Designing a minibinder for an Mrr domain protein

The target is a bacterial protein containing a type IV restriction endonuclease Mrr domain. Its binding site is a patch of helices and adjoining loops that mixes hydrophobic, polar and charged side chains.

Target sequence: MIRSLGWDGLRALWDNIENRSTPGWDPGQAFEYLVIRAFQLDGARVKWPYTVRLFDEVVEQIDGAVHCAGLSCLVESKDFADKAVDINPIAKLRNQLLRRPVGTVGLLFSRTGFTNAAVNLSCFSLPQAILLWNGDEIRYALEQERICELLTLKYCGAVEYGVSNYNVILRGI

Starting binder, 65 residues long: SKADEIATEMLSIRFADASSPADLDRLARGLDDFADYGFLDVYDAFVDILRRSPNPGYRRVADAQ

A model of the two together, with the target as the first chain:
């Protein structure tokens, strides 16, 4: 069981996730762990696993929460085999953000990316900021080892351009 | 997905500008479809989008829910 991976370990885990072979992990949990651990390694305060209880009953289940770069975020990840994340997870995350302080950000990670409808709804969800991360951006974050800085870049994209999926991968200029 | 199909048709309408009666009918039908298929989180999201519109026609569609 691997629960204290460093950056090299996360990159190896990502290779296994991309190859759809993560023995020893419950379905989808390797991806959830990878995302949260990447934030933790970059110095964020994290909460995972994450449930909200009222009178000892579970009222919400959320993959995790991360706090870094002056942002407090709810984190969801979807590890679909071969189809993009559709509009439903966006709407669910949006509804969860409605029960949080103003300025809470939603982060949604998908190895397979997002449908056009999902991207569009996330843009219309302002002022609830929902920031979308695809598989290439996740790999880039693992290579850069600076996911909190990349979060800031993506958040700035939402502020400056109104886009939920600002690409954090810097290309040649 | 079926939710994506319904949403795509509705999102082709520019909510900030004045709309035609046909656009308002299309939005109302989309909301009915979301409810009928049980896409309740998506339904709520679109009602909120319409309710926040500066256009009274879109707000009336949301208020009828």

All structures and outcomes here are computed predictions, unconfirmed by experiment. Mutations are always in the binder, and each variant is made from and compared with the incumbent, the best design so far.

In the binder's first helix, Asp4 lies against target Asp86, Thr115 and Ala117, and hydrogen bonds to Thr115 and the Ile87 backbone. Binder Leu11 touches target Phe124. True or false: D4K+L11H would cost the binder some predicted binding?

Result: True, a great deal is lost. No reliable binding arrangement emerges, and neither mutation can be blamed separately.

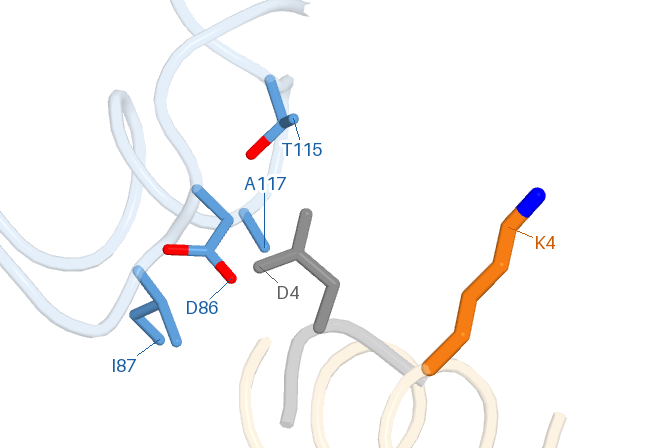
D4K laid onto the starting pose near target Asp86, Ile87, Thr115 and Ala117, with the old side chain gray, the new one orange and target residues blue. In every panel, a dashed line is a polar contact in that particular model; the discussion ignores those that don't recur across predictions.

Asp44, in the binder's third helix, only grazes target Asn95. Does D4H+D44S, which replaces both it and the hydrogen-bonding Asp4, outperform the incumbent?

Result: No, it is predicted to bind far worse. Its placement is uncertain, and either mutation could be responsible.

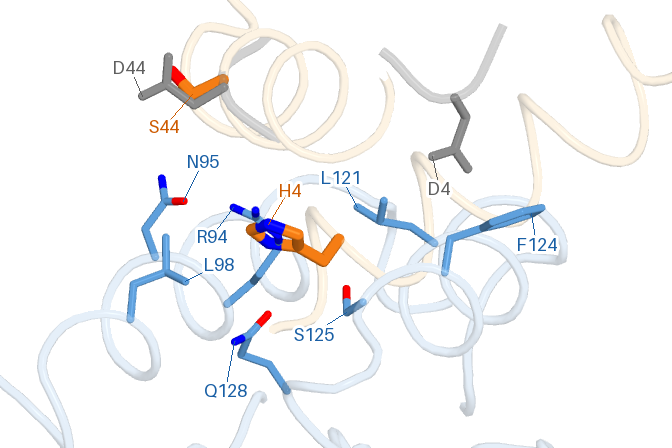
D4H+D44S laid onto the starting pose, with target residues including Arg94, Asn95 and Phe124.

Binder Asp48, also in the third helix, forms a salt bridge with target Arg94. Would you rate D48Q as positive, negative or null for affinity?

Result: Negative, most likely, and strongly so. The modelled complex becomes unreliable. Glutamine can hydrogen bond but is neutral, which suggests that the charge pairing matters.

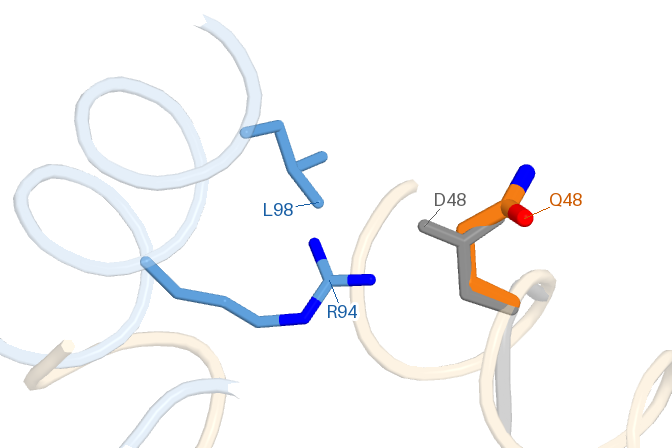
D48Q laid onto the starting pose beside target Arg94 and Leu98.

D4V+D48K replaces the aspartates facing target Thr115 and Arg94. True or false: this would weaken binding?

Result: True, predicted binding falls sharply, with no dependable structure. Valine's side chain cannot hydrogen bond and lysine may repel Arg94, so both could contribute.

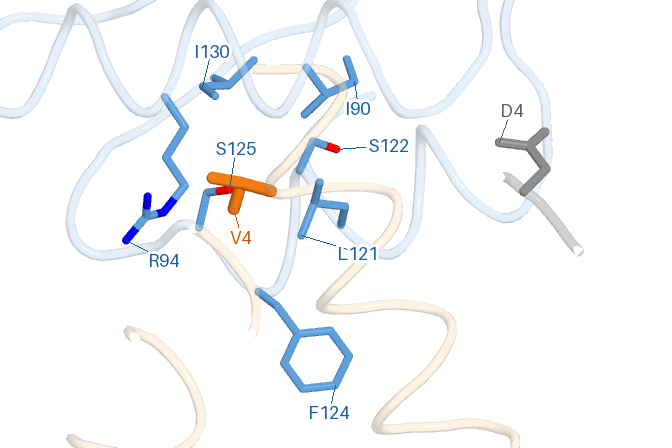
D4V laid onto the starting pose, with target residues including Ile90, Arg94 and Leu121.

Does D4H alone, changing the residue that bonds to target Thr115 and Ile87, outperform the incumbent?

Result: No, it is computed to underperform badly. The binder again has no clear placement, so histidine is enough for a loss without D44S. Its ring probably cannot reproduce aspartate's hydrogen bonds.

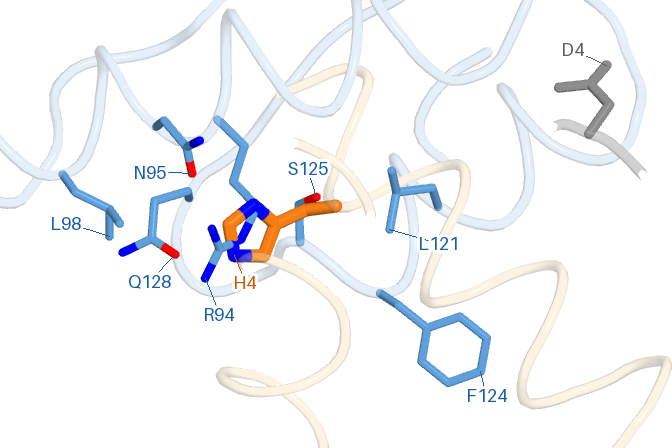
D4H laid onto the starting pose, with target residues including Arg94, Leu121 and Phe124.

D4A trims the same aspartate, which sits near the like charge of target Asp86, to a methyl group. Is that positive, negative or null for affinity?

Result: Very negative, by prediction, leaving no trustworthy pose. Any relief from repulsion seems outweighed by losing the hydrogen bonds.

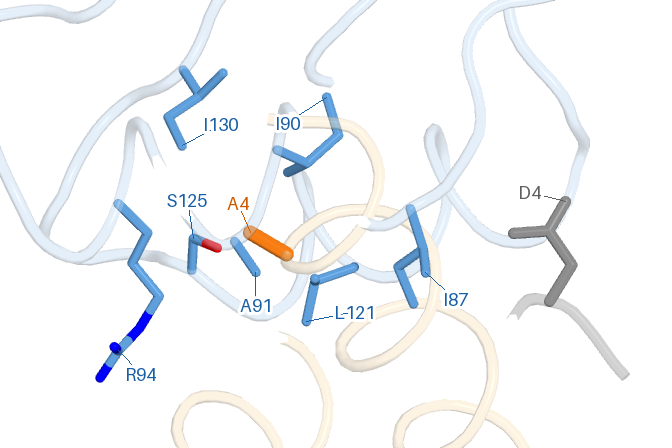
D4A laid onto the starting pose, with target residues including Ile87, Ile90 and Ala91.

Phe46, in the binder's third helix, rests against target Ile87. True or false: F46I would cost some binding?

Result: True, the predicted loss is large, and the binder's position becomes doubtful. Hydrophobicity alone appears insufficient, perhaps because the ring fills space that branched isoleucine cannot.

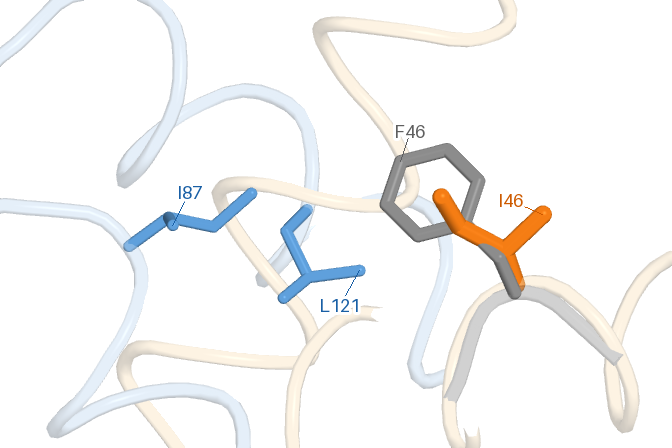
F46I laid onto the starting pose near target Ile87 and Leu121.

In the same helix, Ala45 lightly touches target Ala91 and Arg94, while Asp44 brushes target Asn95. Does D44F+A45K outperform the incumbent?

Result: No, its modelled binding is far weaker. Lysine near Arg94 may be unfavorable, but without a credible structure or separate mutations, the cause stays open.

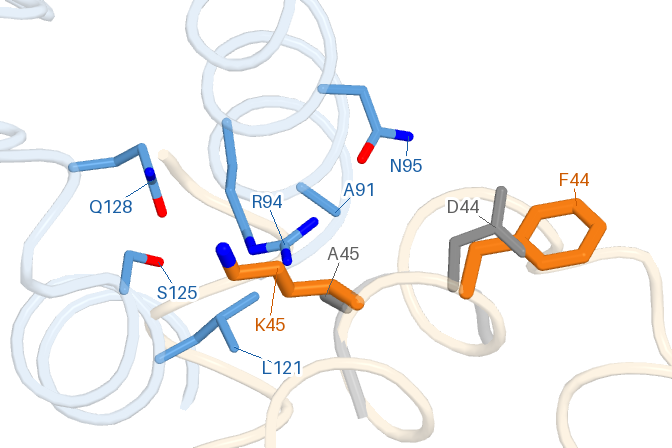
D44F+A45K laid onto the starting pose, with target residues including Ala91, Arg94 and Asn95.

F46K puts a charged chain in place of the ring that meets target Ile87. How would you rate it for affinity: positive, negative or null?

Result: Strongly negative, most likely, with no settled arrangement. Since isoleucine also loses, the ring's size and shape probably matter.

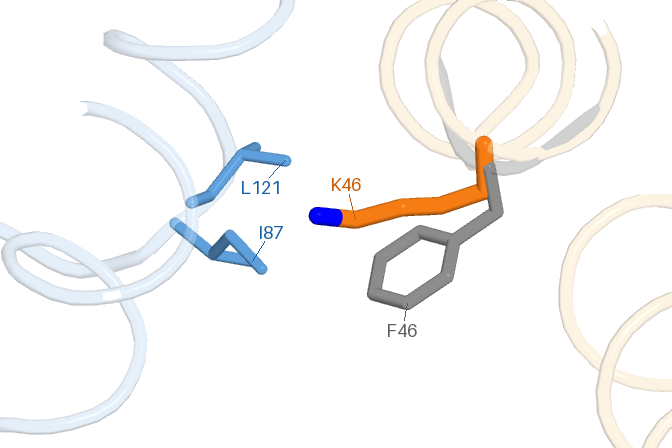
F46K laid onto the starting pose near target Ile87 and Leu121.

D4L gives the binder a nonpolar side chain shaped roughly like the aspartate bonded to target Thr115. True or false: binding would suffer?

Result: True, predicted binding drops steeply, and no convincing complex forms. Shape apparently cannot replace the carboxylate's hydrogen bond acceptors.

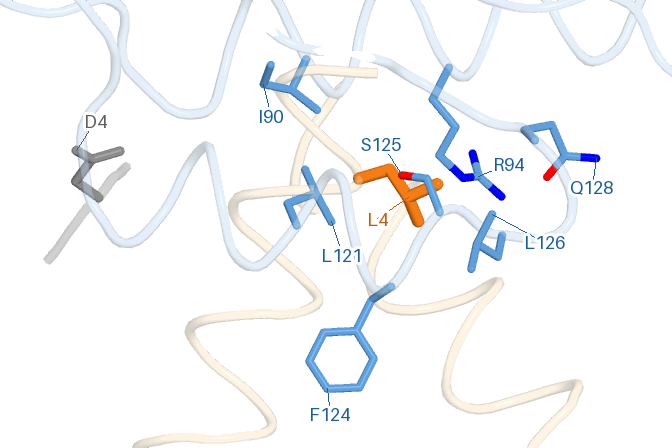
D4L laid onto the starting pose, with target residues including Ile90, Leu121 and Phe124.

Phe34, in the binder's second helix, makes no consistent contact with the target. Does F34L outperform the incumbent?

Result: Yes, it is predicted to bind better and becomes the incumbent. Leu34 also lacks steady contact, and binder Phe46 loses its contact with target Ile87. The contacts do not explain the gain, though the binder's internal packing may shift.

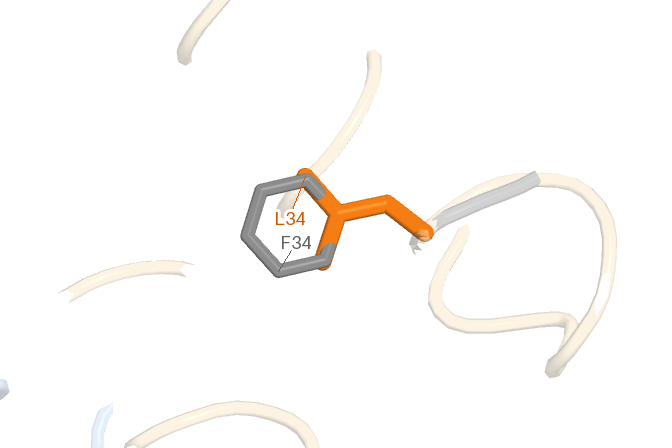
F34L, with no target residue close enough to draw.

Asp41, in the binder's third helix, lies against target Ala91 and Lys92 and hydrogen bonds to Asn95. Is D41Y positive, negative or null for affinity?

Result: Null, most likely, so Asp41 stays. Tyrosine touches all three residues but loses the hydrogen bonds, while binder Ala45 shifts from target Ala91 to Arg94 and Leu121. Added packing may offset the lost bonds.

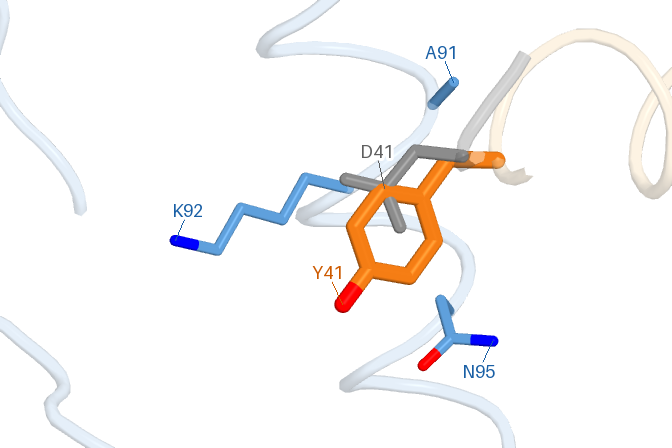
D41Y beside target Ala91, Lys92 and Asn95.

Binder Phe15, in the first helix, touches target Phe124. Binder Val42, in the third, meets target Ile87, Asn88 and Ala91. True or false: F15R+V42A would cost some binding?

Result: False; it gains predicted binding, and both mutations carry forward. Arg15 still touches Phe124, while Ala42 only skims valine's partners. Binder Ala3 and Ala7 now reach target Ile87, and binder Leu11 reaches target Leu121. A smaller residue at 42 may let the first helix settle closer, but neither mutation is tested alone.

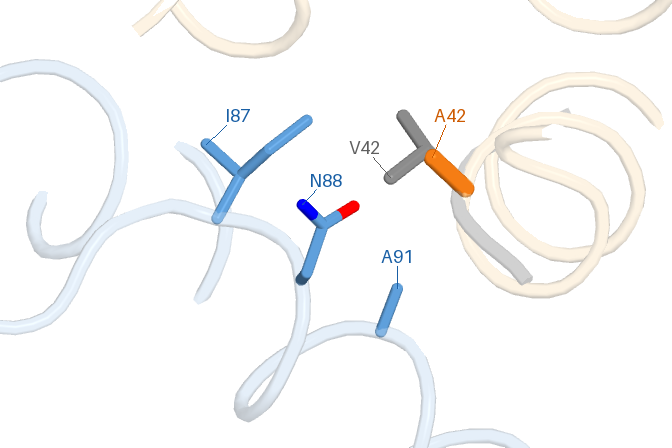
V42A beside target Ile87, Asn88 and Ala91.

Binder Ala42 now sits at the edge of contact with target Ile87, Asn88 and Ala91. Does A42W outperform the incumbent?

Result: No, it is expected to bind far worse. The binder cannot be placed reliably, plausibly because tryptophan is too bulky for this space.

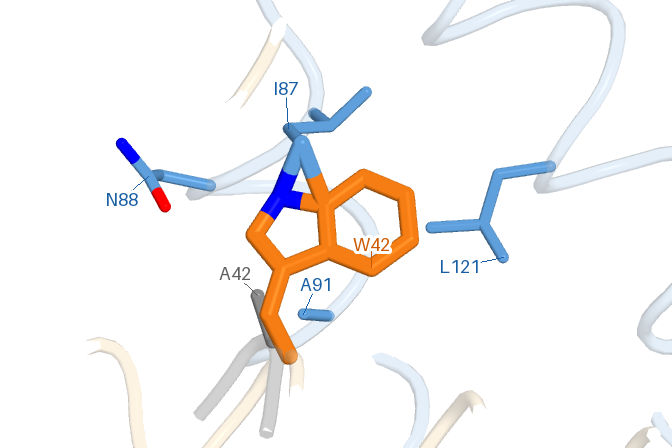
A42W with target Ile87, Asn88, Ala91 and Leu121.

Binder Arg15 leans on target Phe124. Would you rate R15M as positive, negative or null for affinity?

Result: Null, by prediction, and Arg15 remains. Methionine keeps that contact and adds target Asn120. Positive charge therefore seems unnecessary here.

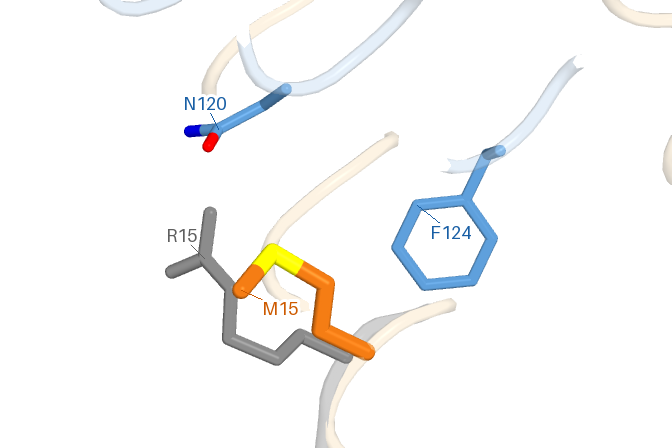
R15M beside target Asn120 and Phe124.

In the binder's first helix, Arg14 touches target Phe124, and Asp4 retains its bonds to target Thr115 and Ile87. True or false: D4S+R14K would cost some binding?

Result: True, much of the predicted binding is lost. Lys14 keeps the Phe124 contact, but Ser4 loses the hydrogen bonds and only brushes target Asp86 and Ala117. Binder Ser1 also stops packing against Asp86. Serine's short reach is the likelier cause, though the mutations are not separated.

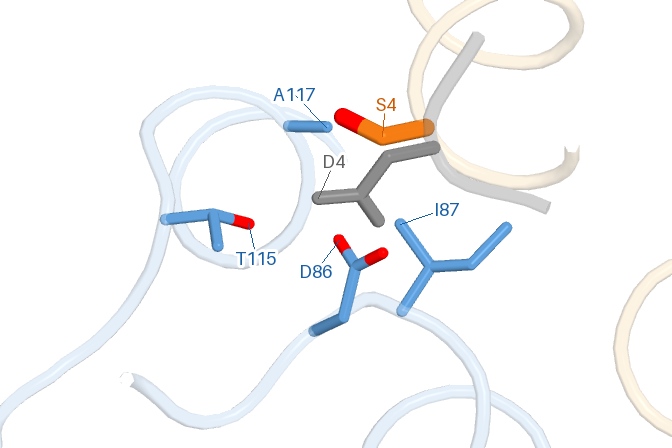
D4S with target Asp86, Ile87, Thr115 and Ala117.

In the incumbent's third helix, Ala45 rests on target Ala91. Does A45F outperform the incumbent?

Result: Yes, modelled binding improves, and the mutation is kept. Phe45 retains Ala91 and reaches target Arg94, Leu121, Phe124 and Ser125. The ring probably fills a largely hydrophobic hollow that alanine leaves open.

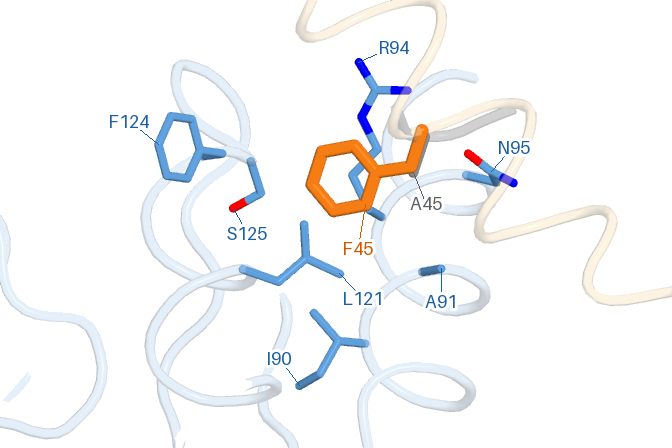
A45F among target residues including Ala91, Arg94, Leu121, Phe124 and Ser125.

The best design overall carries F15R+F34L+V42A+A45F. It is predicted to bind far better than the start, with a confidently modelled interface.

Final sequence: SKADEIATEMLSIRRADASSPADLDRLARGLDDLADYGFLDAYDFFVDILRRSPNPGYRRVADAQ

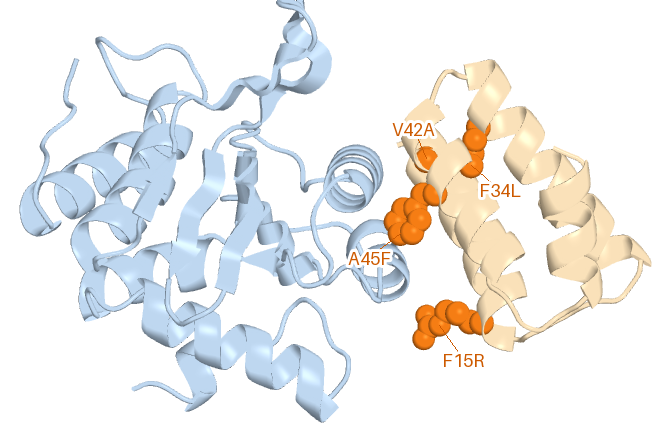
The final complex, with the target pale blue, the binder pale orange and side chains that differ from the start as orange spheres.

For this target, the predictions favor two acidic anchors on the binder. Asp4 hydrogen bonds to target Thr115 and the Ile87 backbone, and Asp48 pairs with target Arg94. They also favor phenylalanine at binder positions 45 and 46, both against target Leu121 in the final model. Around these, binder Leu11, Arg14 and Ile49 cover target Phe124, while the small Ala3 and Ala7 meet target Ile87.

Leucine is preferred to phenylalanine at binder position 34, away from the interface. Alanine appears to suit 42, although its gain comes paired with F15R. Position 15 accepts arginine or methionine, and 41 accepts aspartate or tyrosine. The predictions argue against replacing either anchor, removing the ring at 46, or crowding position 42 with a side chain as large as tryptophan.